The starting design is a 75-residue minibinder set against a DUF6919 domain-containing protein from Streptomyces.

Target: MFTNWRKRQADMKLWRRARTLPELADLMARWVDGELSMWPGYRDGAAEETVEIAPTLARLNRAGFLTDQSQPGFDGVGFDGLRWQQRAAVSGLVADELLMSRIRKAGEAAGVIVLIAHPWLLPQGQGYTATTRDGEPYTEFGAYLPPRILRQIWAGVSRDAMKEIADAWQVTVIDPDLGPGTRVWDALDAAVRTPATR

Starting binder: RKIIKEYPATLEQLEKVGKAKTAKDLAAVLDKLDDLVKEDLEFYGFDAENAKLRVKGKLSGSPHKPSVTLVIEEL

Folding the sequences together gives this model.
């Protein structure tokens, strides 16, 4: 408890000092790896369910895909006694248009759902249901986040980093199937590795 | 000004949130998250002791790690 307070203060200083979206993504990779105690949008470490996808999430973040929401595919009984079914899904921010394009191409080639949004693209995309509980929709991924909402989630980061957050591509990749699966993670790993050119 | 932040929650806190029927009931449950929220408010430069604040919350989280997403507004 007391140690956690001092750790959170030290970690928040790291978040405040980042000046670019790739720098925030490097910190997010450290959060996913268990090195940081929090990120601006969530006051705790990564959930236990995230452990299985953490290596992929860390690689995505180090490549410049700042992932702020993710879940593995899942089909089982949750804390509330209900049946939870989850699509493997990830959402986040990308500053680099080339990286956004590679993610889009890899996801489309793998047959997974790819949603791209940006402040200057109209009309804005709707979210896609990623979680059901006893068959009822519970969580969406991929709904457009206007800059005002991003500033509320990322409150406390530097002005320079916030400008990049507000101007970023909003990228969401979702497995069309409920339940366990690796298709999304395999596609995204491929997208962030530069393939050998012949 | 507003901030949106997700906090881990205990099963007891989630049960009380799920039973809250009015804004006053929800505020009473959220006051028990009070110390964590006050720590965060200091990071953002709010006067946690004297500011007039509006706090709203909703159930969130994953199958094994429940949470509450709070919207905190300085009035």
């Amino acid at each position: 408890m007391f140690t956690n307070w001092r750790k959170r203060q030290a970690d928040m200083k790291l978040w405040r000092r980042a000046r670019t979206l790739p720098e925030l993504a490097d910190l997010m990779a450290r959060w996913v790896d268990g090195e940081l105690s929090m990120w601006p949008g969530y006051r705790d470490g990564a959930a236990e369910e995230t452990v299985e996808i953490a290596p992929t999430l860390a690689r995505l973040n180090r490549a410049g895909f700042l992932t702020d929401q993710s879940q593995p595919g899942f089909d089982g009984v949750g804390f509330d006694g209900l049946r939870w079914q989850q699509r493997a899904a990830v959402s986040g921010l990308v500053a680099d248009e080339l990286l956004m394009s590679r993610i889009r191409k890899a996801g489309e080639a793998a047959g997974v759902i790819v949603l791209i949004a940006h402040p200057w693209l109209l009309p804005q995309g709707q979210g896609y249901t990623a979680t059901t509980r006893d068959g009822e929709p519970y969580t969406e991924f991929g709904a457009y986040l206007p800059p005002r909402i991003l500033r509320q989630i990322w409150a406390g980061v530097s002005r320079d980093a916030m400008k990049e957050i507000a101007d970023a591509w909003q990228v969401t990749v979702i497995d069309p199937d409920l339940g366990p699966g690796t298709r999304v993670w395999d596609a995204l790993d491929a997208a962030v590795r530069t393939p050998a050119t012949r | 000004r507003k901030i949106i932040k997700e906090y881990p929650a205990t099963l007891e806190q989630l049960e009380k949130v799920g039973k809250a029927k009015t804004a006053k009931d929800l505020a009473a449950v959220l006051d028990k998250l009070d110390d964590l929220v006050k720590e965060d408010l200091e990071f953002y430069g709010f006067d946690a002791e004297n500011a007039k604040l509006r706090v709203k919350g909703k159930l969130s989280g994953s199958p094994h790690k429940p949470s509450v997403t709070l919207v905190i507004e300085e009035l």

The binder's first strand makes backbone hydrogen bonds with the target's Gly41, Arg43 and Gln152. Its third helix presents acidic side chains to the target's Arg8 and Arg43, while the loop around binder Pro63 rests against the target's aromatic Phe74, Phe79 and Trp84.

All structures and effects on binding here are computed predictions, not measurements. Each variant is built on the best design so far, called the reference, and compared with it.

## Variant 1: Phe43

With methionine in place of the binder's Phe43, the design is predicted to bind about as before. Both side chains touch the target's Met12, suggesting that either hydrophobic group serves in this setting. The reference keeps phenylalanine.

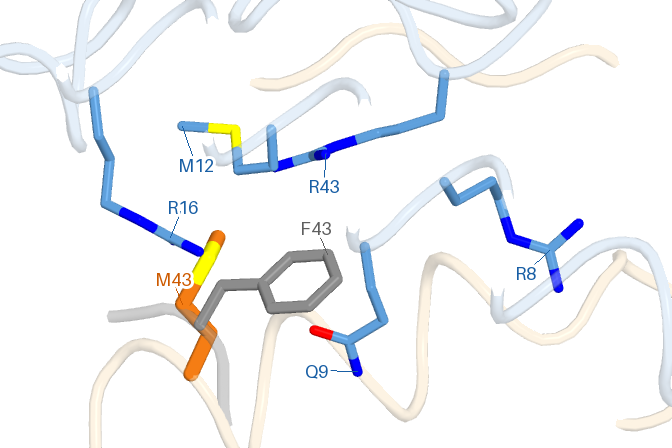
Methionine (orange) in place of Phe43 (gray), with target residues in blue, including Met12 and Arg16. Each close-up shows one of several predicted models, with close polar atoms joined by dashes; a bond that most other predictions lack is treated as absent in the text.

## Variant 2: Ser62

Against the reference, leucine in place of the binder's Ser62 likely loses heavily on binding. The loop serine lies against the target's Glu49, whereas the variant cannot be placed reliably. A larger, nonpolar group may fit poorly beside that carboxylate.

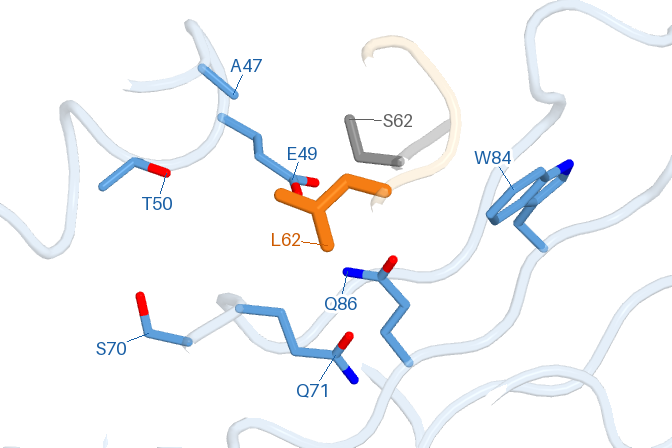
Leucine in place of Ser62, overlaid on the reference pose near target Glu49, Trp84 and Gln86.

## Variant 3: Ile3 and Tyr44

With tyrosine in place of Ile3 and arginine in place of Tyr44, the binder is expected to prove far inferior. Both original residues touch the target's Ala155, and Tyr44 also meets its Gly156. No dependable pose emerges, leaving each mutation's share of the loss unclear.

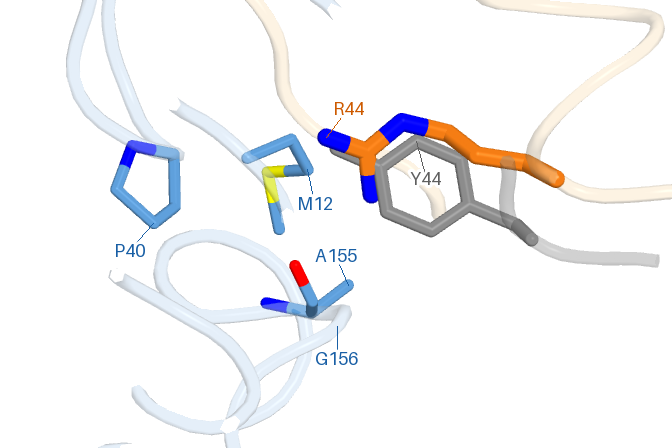
Arginine in place of Tyr44, overlaid on the reference pose near target Ala155 and Gly156.

## Variant 4: Asp40

The binder with tyrosine in place of Asp40 should bind much less avidly than the reference. The helical aspartate forms a salt bridge with the target's Arg43. Tyrosine removes the charge and adds bulk, which may be why the variant finds no convincing seat.

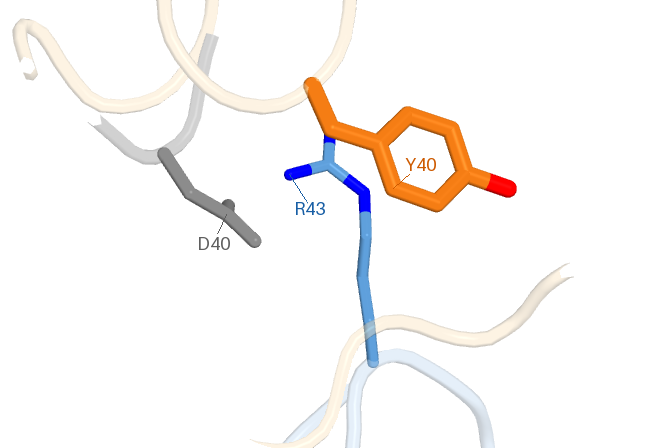
Tyrosine in place of Asp40, overlaid on the reference pose beside target Arg43.

## Variant 5: Pro8

Once glutamate stands in place of Pro8, the binder is predicted to hold the target more loosely. Proline rests against the target's Asp44. Glutamate adds a backbone hydrogen bond there but brings like charges together, and binder Lys65 loses its salt bridge to that aspartate. The electrostatic cost plausibly outweighs the new bond.

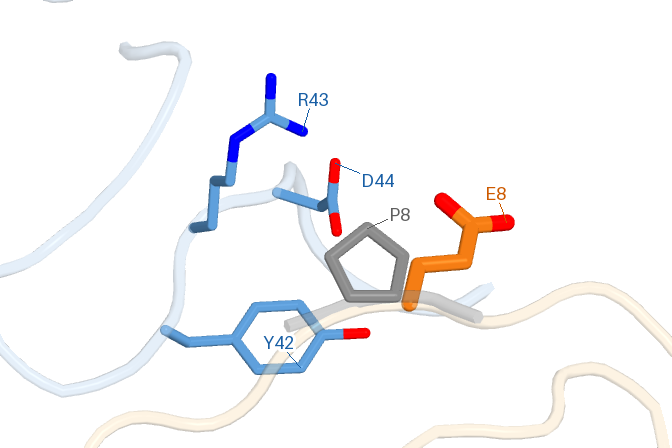
Glutamate in place of Pro8, with target Tyr42, Arg43 and Asp44.

## Variant 6: Ile4

Aspartate in place of the binder's Ile4 likely loses to the reference by a wide margin. Isoleucine lies against the target's Gln152 and Ile153, its backbone bonded to that of Gln152. The variant's placement is uncertain, perhaps because a carboxylate is costly to bury in this contact.

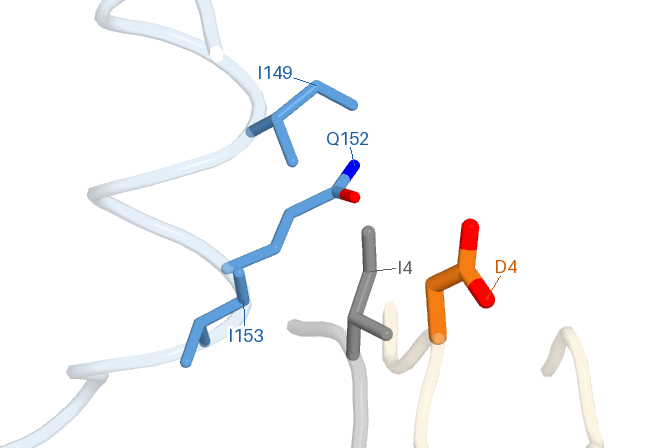
Aspartate in place of Ile4, with target Ile149, Gln152 and Ile153.

## Variant 7: Glu6 and Leu36

With serine in place of Glu6 and lysine in place of Leu36, the binder is expected to prove superior. Serine preserves the backbone bonds to the target's Gly41 and Arg43. Leucine's contact with target Arg43 gives way to a lysine that touches target Arg8 and forms a salt bridge with target Asp44.

Elsewhere, binder His64 and Ser67 gain hydrogen bonds to the target's Val77 backbone and Tyr42, respectively, while binder Glu39 loses its bridge to Arg43. Neither mutation can be credited alone, and both enter the new reference.

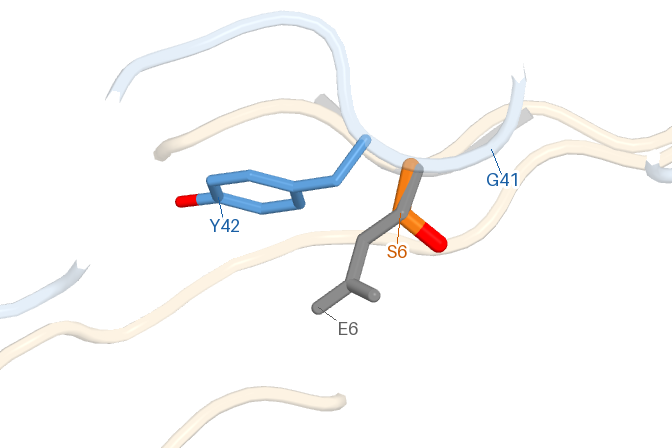
Serine in place of Glu6, with target Gly41 and Tyr42.

## Variant 8: Glu39

The binder carrying leucine in place of Glu39 should bind far less avidly. Glutamate touches the target's Trp5 and pairs with its Arg8. With leucine there is no trustworthy pose, suggesting that this part of the helix needs a charged or polar group.

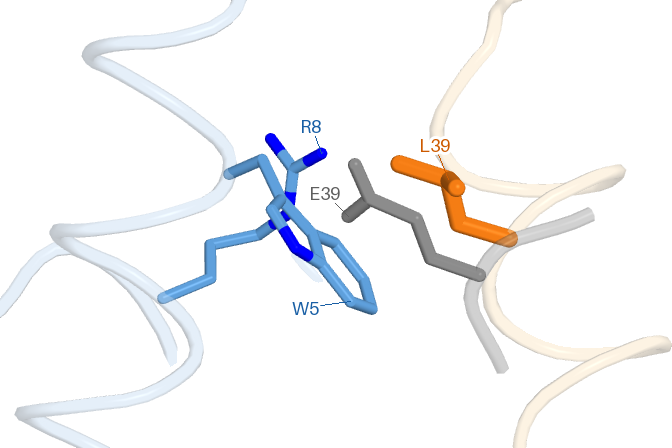
Leucine in place of Glu39, with target Trp5 and Arg8.

## Variant 9: Ser6 and Lys21

With glutamate in place of both Ser6 and Lys21, the binder's predicted affinity stays about the same. Position 6 keeps its backbone bonds, and position 21 makes no lasting target contact in either form. Hydrogen bonds from binder Ser62, His64 and Ser67 disappear at little apparent cost. Neither mutation is kept.

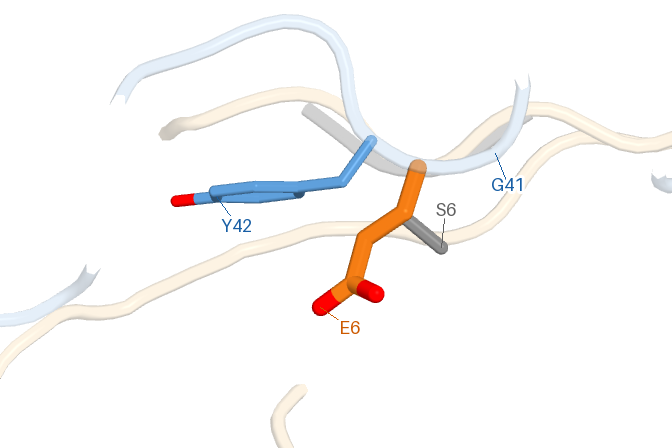
Glutamate in place of Ser6, with target Gly41 and Tyr42.

## Variant 10: Lys5

Against the reference, valine in place of the binder's Lys5 likely wins on binding by a large margin. Lysine hydrogen-bonds to the target backbone at Pro40, Ile153 and Ala155, whereas valine keeps only the contact with target Arg43.

Along the binder's third helix, Phe43 gains contact with target Trp15 and Pro40, and Glu39 trades target Trp5 for a hydrogen bond to target Gln9. Binder Lys36 loses its salt bridge, and binder Tyr44 its bond to Ala155. A compact, strand-favoring valine may let the helix settle closer while avoiding burial of a charge. This variant becomes the reference.

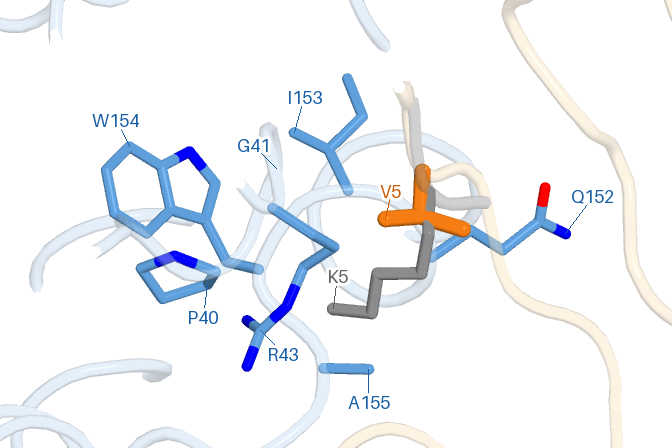
Valine in place of Lys5, with target Pro40, Arg43, Ile153 and Ala155.

## Variant 11: Asp40 and Ser62

With alanine in place of Asp40 and asparagine in place of Ser62, the binder is expected to prove markedly inferior. Alanine forfeits salt bridges to the target's Arg8 and Arg43, and asparagine touches target Glu49 without serine's hydrogen bond. Binder Tyr44 also parts from Arg43. Lost charge pairing is a plausible cause, although the mutations are not separated.

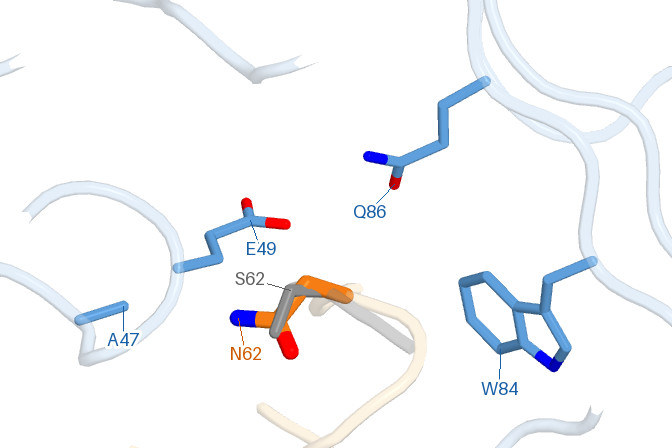
Asparagine in place of Ser62, with target Ala47, Glu49, Trp84 and Gln86.

## Variant 12: Ile3

The binder with tyrosine in place of Ile3, this time alone, should bind less avidly than the reference. Either residue touches the target's Ala155, but binder Glu39 loses target Gln9, and binder Phe43 loses target Trp15 and Pro40. The larger ring may disturb the seating of the helix.

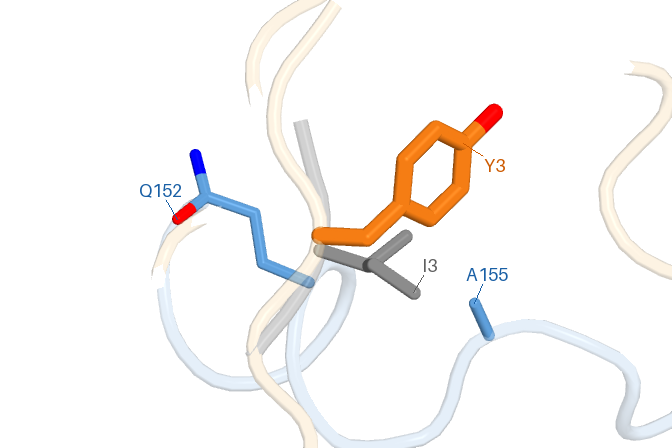
Tyrosine in place of Ile3, with target Gln152 and Ala155.

## Variant 13: Ser6 and Ser60

Once it has tyrosine in place of Ser6 and phenylalanine in place of Ser60, the binder is predicted to bind more loosely. Position 6 retains its contacts, while position 60 exchanges a backbone hydrogen bond to target Tyr138 for contact with target Thr139. Binder Ser62 loses its bond to target Glu49, and binder His64 leaves target Phe74. The loop seems unsettled, though either mutation could contribute.

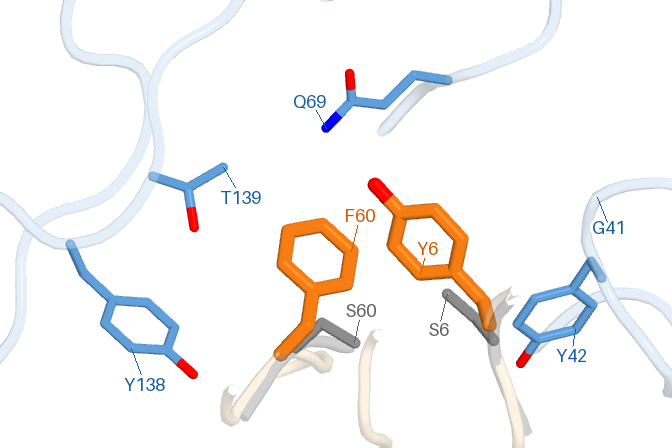
Tyrosine in place of Ser6 and phenylalanine in place of Ser60, with target Tyr42, Tyr138 and Thr139.

## Variant 14: Lys65

Glutamate in place of the binder's Lys65 likely ties with the reference on binding. Lysine's salt bridge to target Asp44 gives way to a hydrogen bond with the backbone of target Glu48, despite that residue's like charge. Binder Leu59 gains a backbone bond to target Tyr138, so gains may offset losses. Lysine stays.

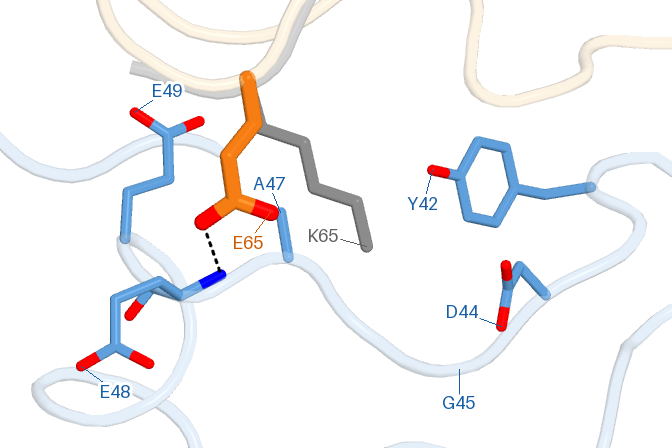
Glutamate in place of Lys65, with target Asp44, Ala47 and Glu48.

## Variant 15: Lys2 and Ser6

With arginine in place of both Lys2 and Ser6, the binder is expected to prove roughly equivalent. Position 2 still meets the target's Gln152, and position 6 still bonds through its backbone, which probably explains its tolerance. The reference is unchanged.

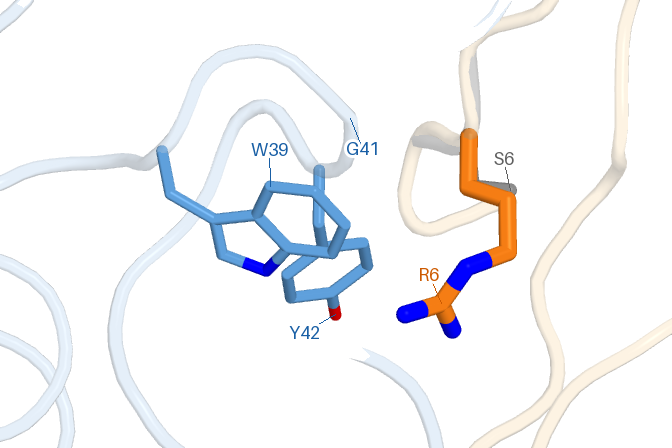
Arginine in place of Ser6, with target Trp39, Gly41 and Tyr42.

## Variant 16: Glu39 and Phe43

The binder with glutamine in place of both Glu39 and Phe43 should bind much less avidly. Position 39 loses its salt bridge to target Arg8 and hydrogen bond to target Gln9, touching only target Trp5. Phenylalanine spans the target's Met12, Trp15, Arg16, Pro40 and Gly156; glutamine keeps just Met12 and adds a hydrogen bond to target Arg43. Both lost charge and lost hydrophobic surface may matter.

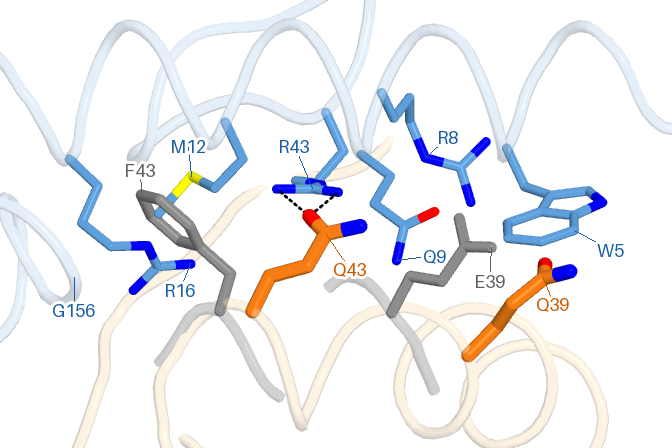
Glutamine in place of Glu39 and Phe43, with target Trp5, Arg8, Gln9, Met12 and Arg43.

## Variant 17: Ser6 and Lys36

Given glutamine in place of Ser6 and asparagine in place of Lys36, the binder is predicted to bind much as before. The strand's backbone bonds persist, and asparagine maintains lysine's contact with target Arg8 while adding a backbone hydrogen bond. A positive charge at position 36 thus appears dispensable. Neither mutation is adopted.

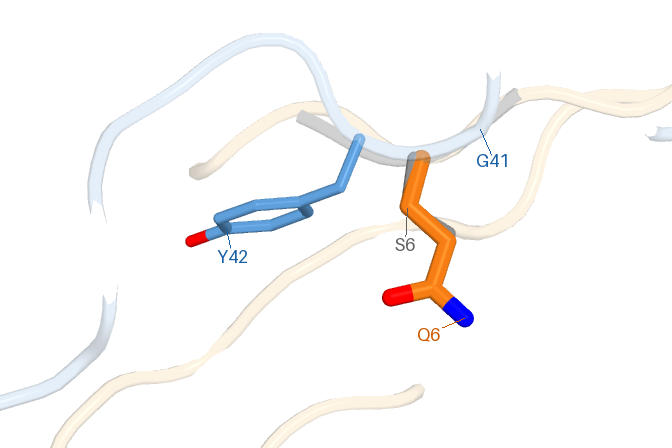
Glutamine in place of Ser6, with target Gly41 and Tyr42.

## What the target favors

The best design overall is variant 10, predicted to bind far better than the start. It carries valine in place of Lys5, serine in place of Glu6 and lysine in place of Leu36.

Final binder: RKIIVSYPATLEQLEKVGKAKTAKDLAAVLDKLDDKVKEDLEFYGFDAENAKLRVKGKLSGSPHKPSVTLVIEEL

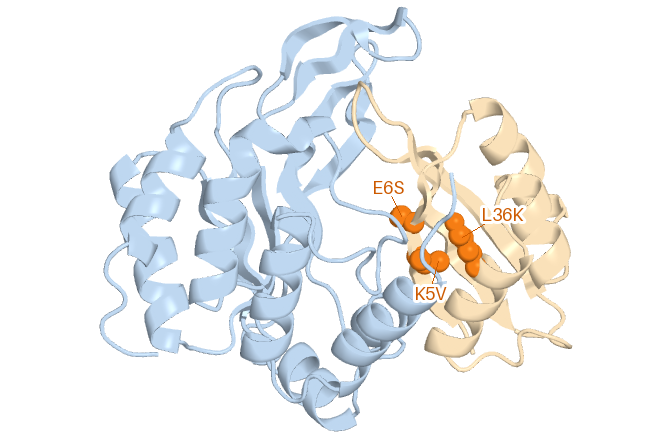
The final complex, with the target in pale blue, the binder in pale orange and side chains differing from the start as orange spheres.

The predictions favor a binder whose first strand pairs with the target backbone and carries branched aliphatic side chains at positions 3, 4 and 5. Position 6 appears to work through its backbone, accepting serine, glutamate, arginine or glutamine. On the third helix, they favor acidic residues at 39 and 40, facing the target's Arg8 and Arg43, and a hydrophobic residue at 43, facing its Met12 and Trp15. In the loop, they favor a small, polar serine at 62. Binder Pro63 meets the target's aromatic patch, but no variant tests it, while binder positions 2, 36 and 65 allow some latitude.

The predictions disfavor a binder with lysine at 5, an acid at 4 or 8, tyrosine at 3, leucine at 62, or neutral replacements for the acids at 39 and 40. On this surface, a side chain that lets its neighbors fit appears able to outweigh one that makes more hydrogen bonds of its own.